# Editing a nanobody against a Rosoideae mTERF protein

The target is a putative mTERF-family transcription regulator from Rosoideae, possibly a single domain of it. The site is a largely helical surface near the start of the chain, mixing hydrophobic and polar side chains.

Target sequence: MEFDPSSATFMKALYVISVTDTLKWEQKMKFYSKWGWTEDDVLLAFRRSPLFMSFSEKIISSKMDFYVNTMGCQPSDVVGCPDVLTYSLEKRIIPRCSVIRLLQLEGLIAKEDVSILTILQKSEKWFLERFVIKYQEQVPELLTSYKEKISLAKIGLGLDERGGVKQV

Starting nanobody: QVQLQESGGGLVQPGGSLRLSCAASGSKFPFDVMGWYRQDPGKGRELVALITSGGLKFYAGSVKGRFTISRDNAKNTVYLEMSSLKPEDTAVYYCNAILFEGPDNYSSFWGQGTQVTVSS

Predicted complex (target, then binder):
């Protein structure tokens, strides 16, 4: 594993290595193969953004499942921007993705106009202005629901697969 | 305060061996990463080898298979066993120790260096 020793990325890689023992490192390399990442993919993602390797397999599985099975991303798309695995599922990933899905279902933005992985990498201010404040007249509860981190899919769509969950 | 003291440098013939030691004091806990860097005059420091408190080791390609890094966490001491030494291994070797509090919050400490000269 080779790095530029003068870079801030090098120090982040050292941090990840310092909190990971040898057995866990090998297990993580094998874990990502279950999502179709080659060993070279894992090493490339690690060199781009090392911190995702410090998260547990359970946490990473939750995020990958959401990206792939809920949002329709390809696992290989994440190799190019591994920072998206470091964001909070509850505080950043779900809230932002829920806003985007609601706006698409309301016909306010086209599916082709957005990249979820790109949008997740933007600042909170950028996201608020571009997708929350911009559309709050058309969707009045949008700003409040987003700031409280409530799942807009449950509130705005009434699409709950489990019956017995409140429908509006 | 944290102090690092290197020892074990010297003059050796090509193909010879040396063992460097670096003892660290002033920390209640094992350092998260310890390692060795080397420097030619007028150049930046080059990574030689690293070892974590958990025992993960990493080597520069130029020394892999010839150098072995190890550490004693109880003594906060790191070692570099150098074999099959070549003239291009001639440099000042510096010990480094790192304590992390987070990915962007760390302290890095350096020894004063020990000269290794490989020459016939």
């Amino acid at each position: 594993m080779e790095f530029d020793p003068s870079s801030a990325t090098f120090m982040k890689a050292l941090y990840v290595i310092s909190v990971t023992d040898t057995l866990k490192w090998e297990q993580k390399m094998k874990f990502y193969s279950k999502w179709g990442w080659t060993e070279d993919d894992v090493l490339l993602a690690f060199r781009r953004s090392p911190l995702f390797m410090s998260f547990s397999e359970k946490i990473i599985s939750s995020k990958m499942d959401f990206y792939v099975n809920t949002m329709g991303c390809q696992p290989s798309d994440v190799v190019g921007c591994p920072d998206v695995l470091t964001y909070s599922l509850e505080k950043r990933i779900i809230p932002r993705c829920s806003v985007i899905r609601l706006l698409q279902l309301e016909g306010l933005i086209a599916k082709e106009d957005v990249s979820i992985l790109t949008i997740l990498q933007k600042s909170e201010k950028w996201f608020l202005e571009r997708f929350v404040i911009k559309y709050q007249e058309q969707v009045p509860e949008l700003l409040t629901s987003y700031k409280e981190k409530i799942s807009l899919a449950k509130i705005g769509l009434g699409l709950d697969e489990r019956g017995g969950v409140k429908q509006v | 305060q944290v102090q690092l003291q290197e020892s074990g440098g010297g003059l050796v013939q090509p193909g010879g061996s040396l063992r460097l030691s670096c003892a660290a004091s002033g920390s209640k806990f094992p350092f998260d990463v310890m390692g060795w860097y080397r420097q030619d005059p007028g150049k930046g420091r080059e990574l030689v080898a690293l070892i974590t408190s958990g025992g993960l080791k990493f080597y520069a390609g130029s020394v892999k298979g010839r150098f072995t890094i190890s550490r004693d966490n109880a003594k906060n001491t790191v070692y570099l066993e150098m074999s099959s030494l070549k003239p291009e291994d001639t440099a000042v070797y510096y010990c480094n120790a790192i304590l992390f509090e987070g990915p962007d919050n760390y302290s890095s400490f350096w020894g004063q260096g020990t000269q290794v000269t490989v020459s016939s």

Numbering runs sequentially along each chain, without an antibody scheme. All structures and outcomes here are computed, with no experimental confirmation. Each mutant is made from, and compared with, the best design so far, called the template.

## F58I+F100I+G102D+D104N

The thing to know about F58I+F100I+G102D+D104N is that it weakens the predicted interaction. In the template, Phe58 rests on target Ile17, and Phe100 covers target Met11, Leu14, Tyr15 and Ser18. Losing both rings may matter, but the mutant has no reliable pose to inspect.

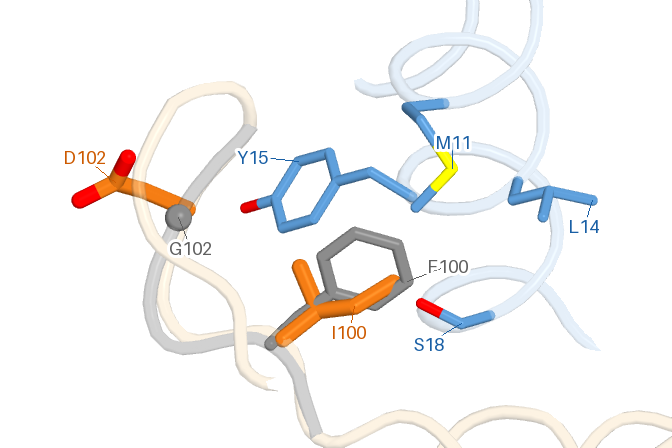
F100I+G102D laid onto the template's pose near target Met11 and Tyr15, with old side chains gray, new ones orange and target residues blue. Only one of the repeated predictions is pictured each time, with dashes for its possible hydrogen bonds; the text counts only contacts that most of the models share.

## V33A+F100W+G102R+P103N

V33A+F100W+G102R+P103N is predicted to lower affinity. It enlarges binder Phe100 and replaces Pro103, which lies against target Tyr15, with a polar residue. Its placement is uncertain, and no single edit can be blamed.

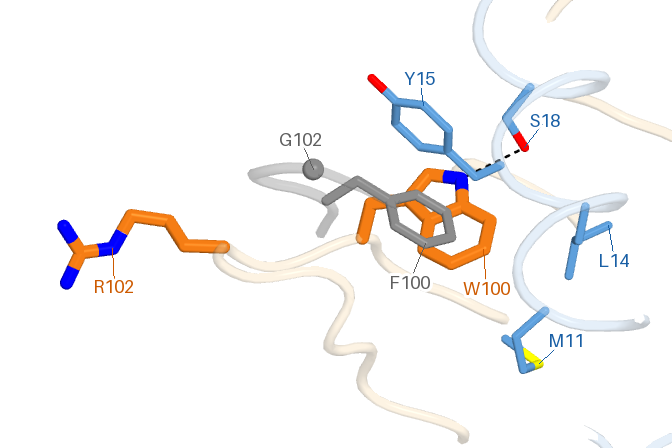
F100W+G102R near target Met11, Leu14 and Tyr15.

## L56S

The L56S mutant is modelled to engage the target more strongly and becomes the template. Binder Leu56 contacts target Ile17 and Thr22, whereas serine only grazes Ile17. Elsewhere some packing is lost, but binder Asp104 gains a salt bridge to target Lys12, so the benefit may be indirect.

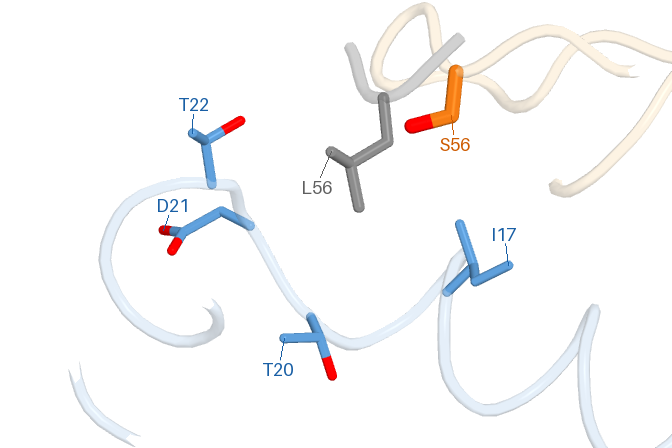
L56S beside target Ile17 and Thr22.

## F58A+Y106R

The binder bearing F58A+Y106R is expected to stick worse than the template. It loses the Phe58 ring from target Leu14 and Ile17, and the Tyr106 ring from target Met11. Tiny alanine and charged arginine plausibly suit these greasy partners poorly, though no dependable pose emerges.

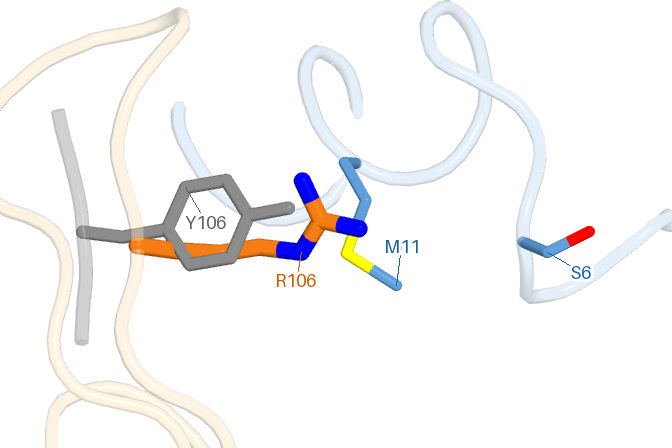
Y106R near target Ser6 and Met11.

## S56H+G102N

With S56H+G102N in place, predicted binding rises, and both edits are kept. Binder His56 reaches further than serine, meeting target Ile17 and Thr22 and hydrogen-bonding to the Thr20 backbone. Binder Asn102, like glycine, only brushes target Tyr15. The contacts point toward histidine, but neither edit is tested alone.

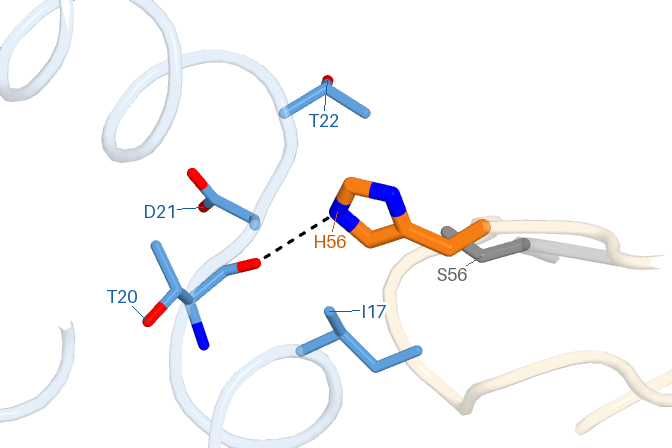
S56H beside target Ile17, Thr20 and Thr22.

## P103I

P103I weakens the computed interaction. Isoleucine keeps proline's contacts with target Tyr15 and Leu51 and adds Lys12, while binder Thr52 loses target Ile17. The local contacts do not explain the decline.

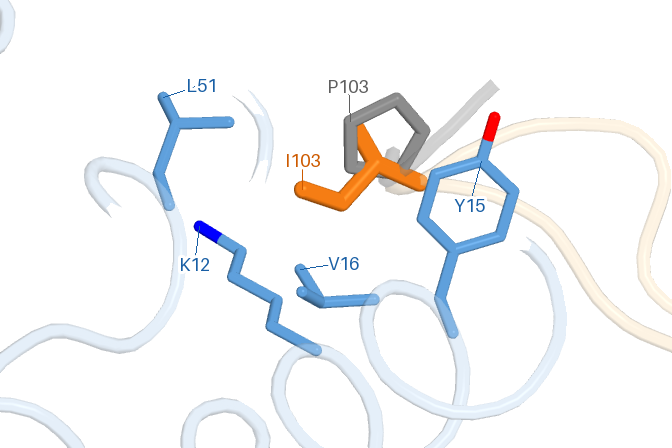
P103I among target Lys12, Tyr15 and Leu51.

## H56L+I98V+E101R+P103I

H56L+I98V+E101R+P103I is predicted to enhance affinity and becomes the template. Binder Leu56 gives up histidine's hydrogen bond and lies against target Ile17 and Trp25. Binder Val98 retains target Met11, Ile103 meets target Lys12 and Tyr15, and position 101 still has no lasting contact.

Elsewhere the salt bridge disappears, but binder Tyr37 gains target Phe10 and binder Phe58 gains target Trp25. Broader hydrophobic contact may explain how a set containing the previously unfavorable P103I comes out ahead.

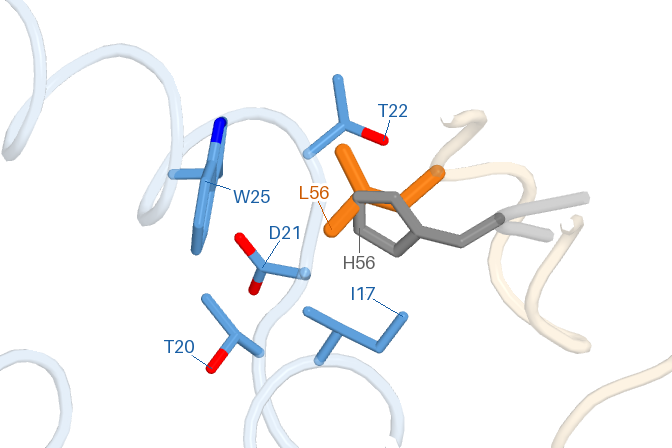
H56L beside target Ile17, Thr20 and Trp25.

## L50T+F58Y

The L50T+F58Y mutant is modelled to engage less strongly than the template. Binder position 50 keeps target Leu14 but loses Phe10. Binder Tyr58 leaves target Ile17 and Trp25 for Phe3 and a hydrogen bond to Arg47, which may not repay the lost packing.

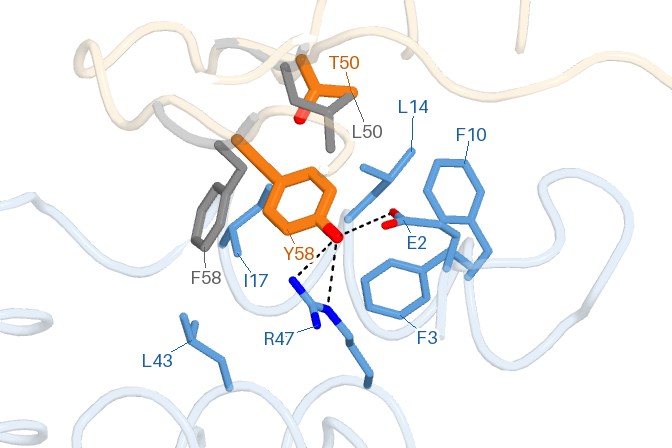
L50T+F58Y among target Phe3, Phe10, Leu14 and Arg47.

## L50P+T52S

The binder bearing L50P+T52S is expected to stick better, and both edits carry forward. Binder Pro50 only skims target Leu14 and Ile17, giving up leucine's packing on Phe10 and Leu14. Binder Ser52 keeps target Ile17, and Leu56 gains target Thr20. Smaller side chains may let the CDR2 loop settle differently.

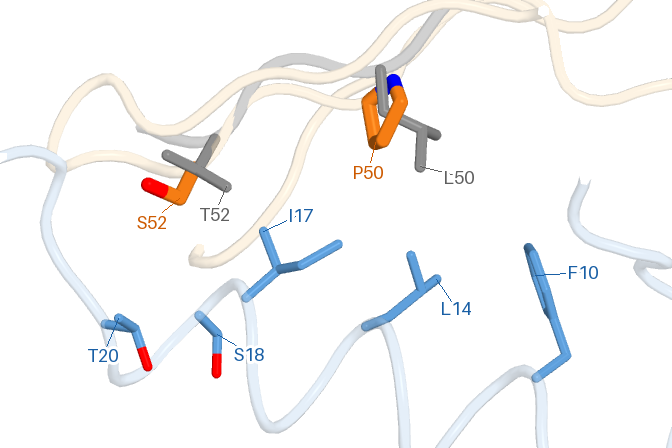
L50P+T52S near target Phe10, Leu14 and Ile17.

## F58L+I103P

With F58L+I103P in place, predicted binding falls. Binder Leu58 touches the same target residues as phenylalanine (Met1, Ile17 and Trp25), but without a broad, flat ring. Binder Pro103 retains target Tyr15 and loses Lys12 and Leu51.

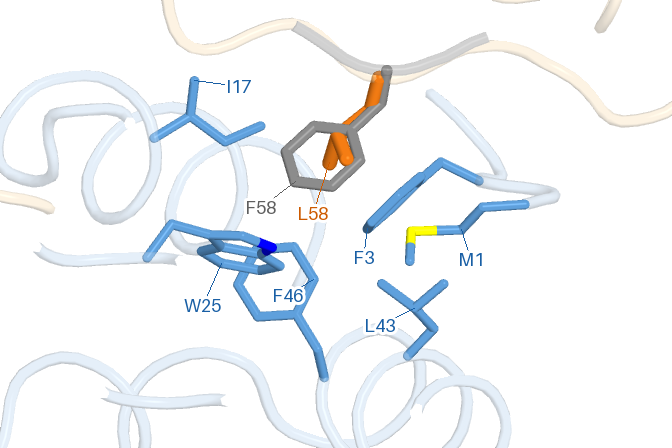
F58L among target Met1, Ile17 and Trp25.

## I103P

I103P leaves the computed interaction about the same, so the template keeps isoleucine. Proline holds target Tyr15 and Leu51 and releases Lys12, which pairs with binder Asp104 again. This suggests that F58L drives the preceding loss.

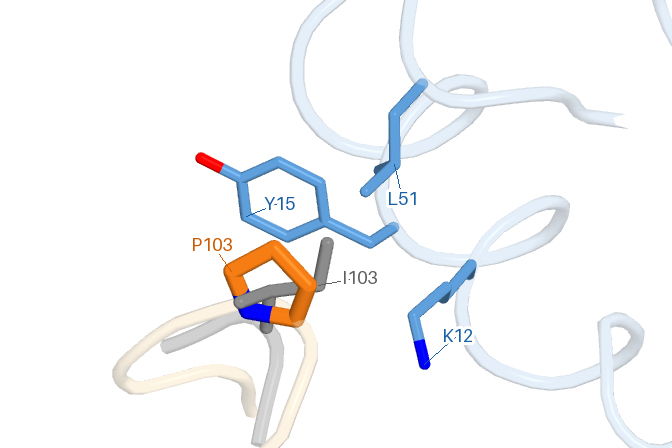
I103P beside target Lys12, Tyr15 and Leu51.

## G54E+F100W+N102G+I103Y

G54E+F100W+N102G+I103Y is predicted to lower affinity. Binder Trp100 reaches no more partners than phenylalanine, Gly102 loses a faint contact, and Tyr103 loses target Lys12. Binder Glu54 presses against target Asp21, so repulsion between like charges may contribute.

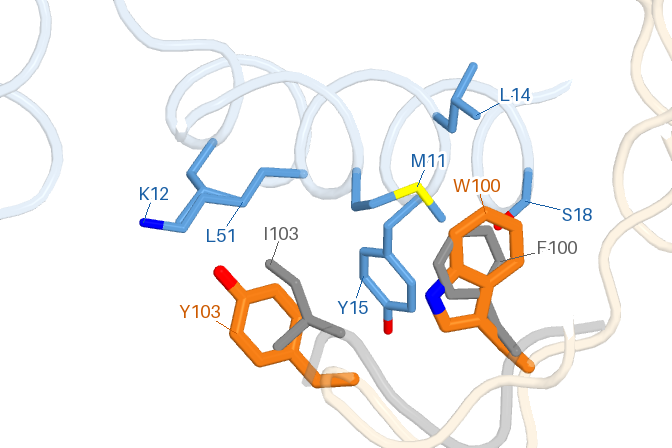
F100W+I103Y near target Met11, Tyr15 and Leu51.

## S52R+L56A+N102Y+I103V

The S52R+L56A+N102Y+I103V mutant is modelled to engage far less strongly than the template. Arginine might crowd target Ile17, where binder Ser52 sits, and alanine probably cannot span target Ile17, Thr20 and Trp25 as leucine does. Without a trustworthy pose, both ideas remain conjecture.

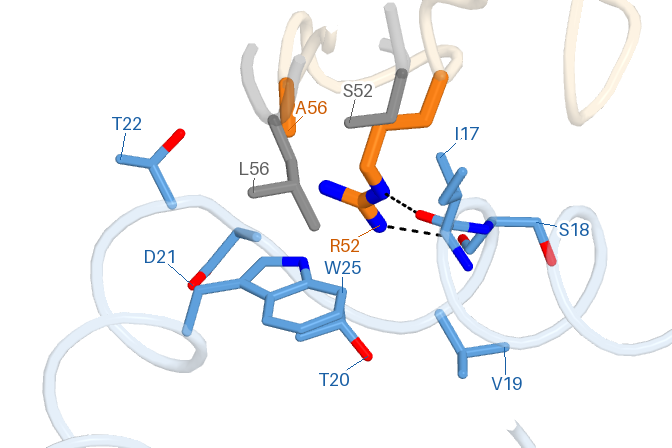
S52R+L56A near target Ile17, Thr20 and Trp25.

## S52Q+F58W+Y59L+N102E

The binder bearing S52Q+F58W+Y59L+N102E is expected to stick worse than the template. Its Gln52 gains hydrogen bonds to the target backbone at Ile17 and Thr20, and Trp58 adds target Phe3. However, binder position 59 loses its backbone hydrogen bond with target Met1, and Leu56 shifts from target Ile17 and Thr20 to Asp21 and Thr22. These losses may outweigh the gains.

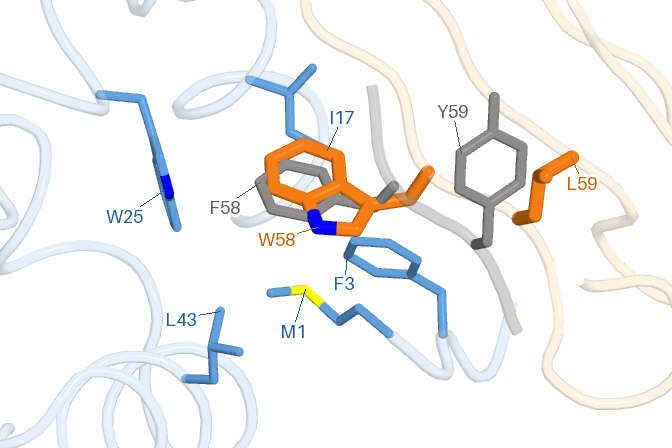
F58W+Y59L among target Met1, Phe3 and Trp25.

## S52I

With S52I in place, predicted binding falls sharply. Isoleucine keeps target Ile17 and adds Ser18, while binder Val33 loses that serine and binder Leu56 trades target Thr20 for Thr22. These modest shifts hardly explain so large a drop, but the position seems to prefer a small polar side chain.

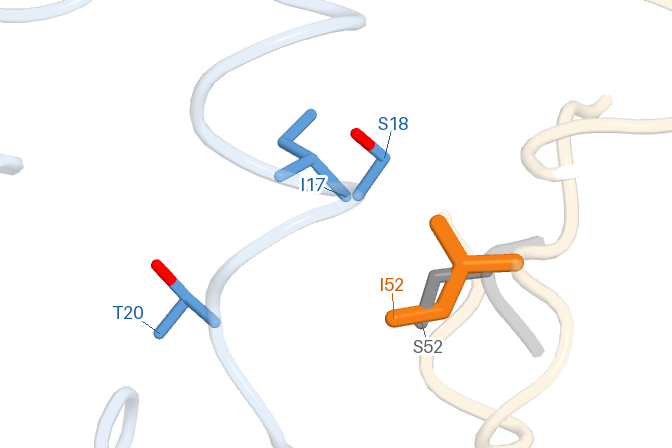
S52I beside target Ile17, Ser18 and Thr20.

## D32G+F100M

D32G+F100M leaves the predicted interaction essentially unchanged and is not kept. Binder position 32 stays marginal, while Met100 holds target Leu14 and Tyr15 but loses Met11 and Ser18. New contacts may compensate: binder Val33 meets target Ile17, and Ser52 hydrogen-bonds to the target's Thr20 backbone.

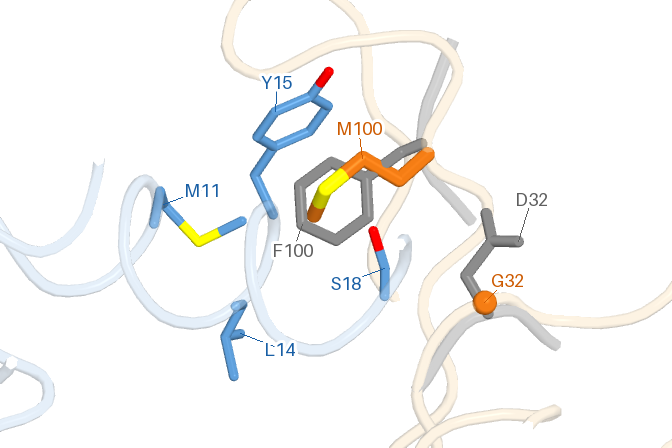
D32G+F100M near target Leu14, Tyr15 and Ser18.

## L99Y+I103V

L99Y+I103V is predicted to preserve affinity, and the template stands. Binder position 99 has no persistent target contact with either side chain. The shorter Val103 keeps target Lys12 and Tyr15 but loses Leu51, apparently at little cost.

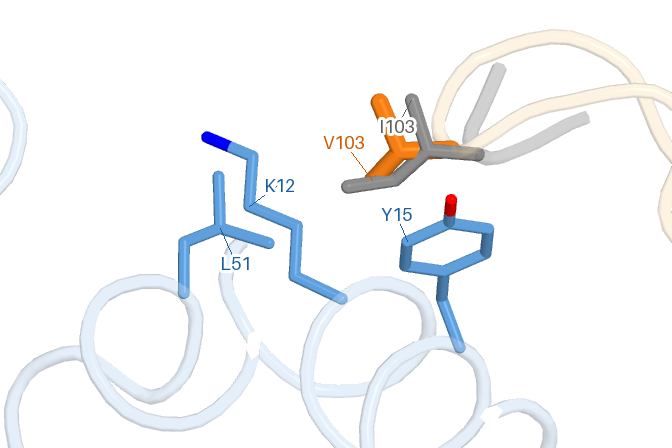
I103V beside target Lys12, Tyr15 and Leu51.

## The resulting design

The best design is the template established by L50P+T52S. Relative to the start it carries L50P+T52S+I98V+E101R+G102N+P103I, with position 56 back at leucine. Its predicted binding is far better, and its interface is modelled with moderate confidence.

Final sequence: QVQLQESGGGLVQPGGSLRLSCAASGSKFPFDVMGWYRQDPGKGRELVAPISSGGLKFYAGSVKGRFTISRDNAKNTVYLEMSSLKPEDTAVYYCNAVLFRNIDNYSSFWGQGTQVTVSS

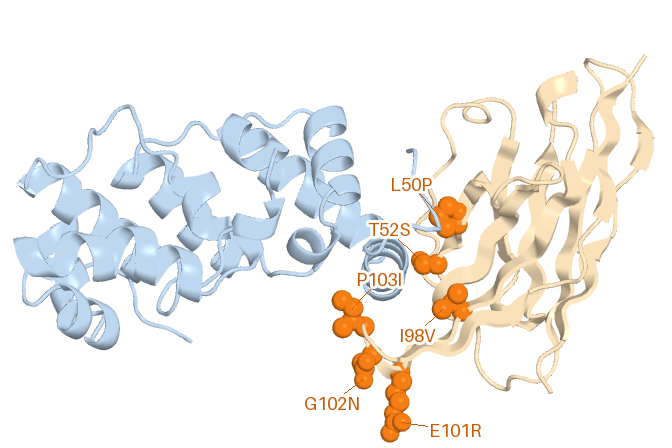
The final complex, with the target pale blue, the binder pale orange and side chains that differ from the start as orange spheres.

## What this target wants

The predictions favor broad hydrophobic coverage. In CDR2, binder Leu56 and Phe58 share target Ile17 and Trp25. In CDR3, binder Phe100, Ile103 and Tyr106 cover the helix around target Met11 and Tyr15, while framework Tyr37 and Leu47 meet target Phe10.

The clearest preferences on the binder are a small hydroxyl-bearing residue at 52 and phenylalanine at 58, although every replacement of Phe58 comes with other edits. Position 56 depends on context, with serine, histidine and leucine each appearing in an improved mutant. In the final background, position 103 accepts compact nonpolar proline, valine or isoleucine, and 100 tolerates methionine alongside D32G.

The predictions argue against bulk at binder position 52, against replacing Phe58 and, more tentatively, against tryptophan at 100 or an acidic residue beside target Asp21.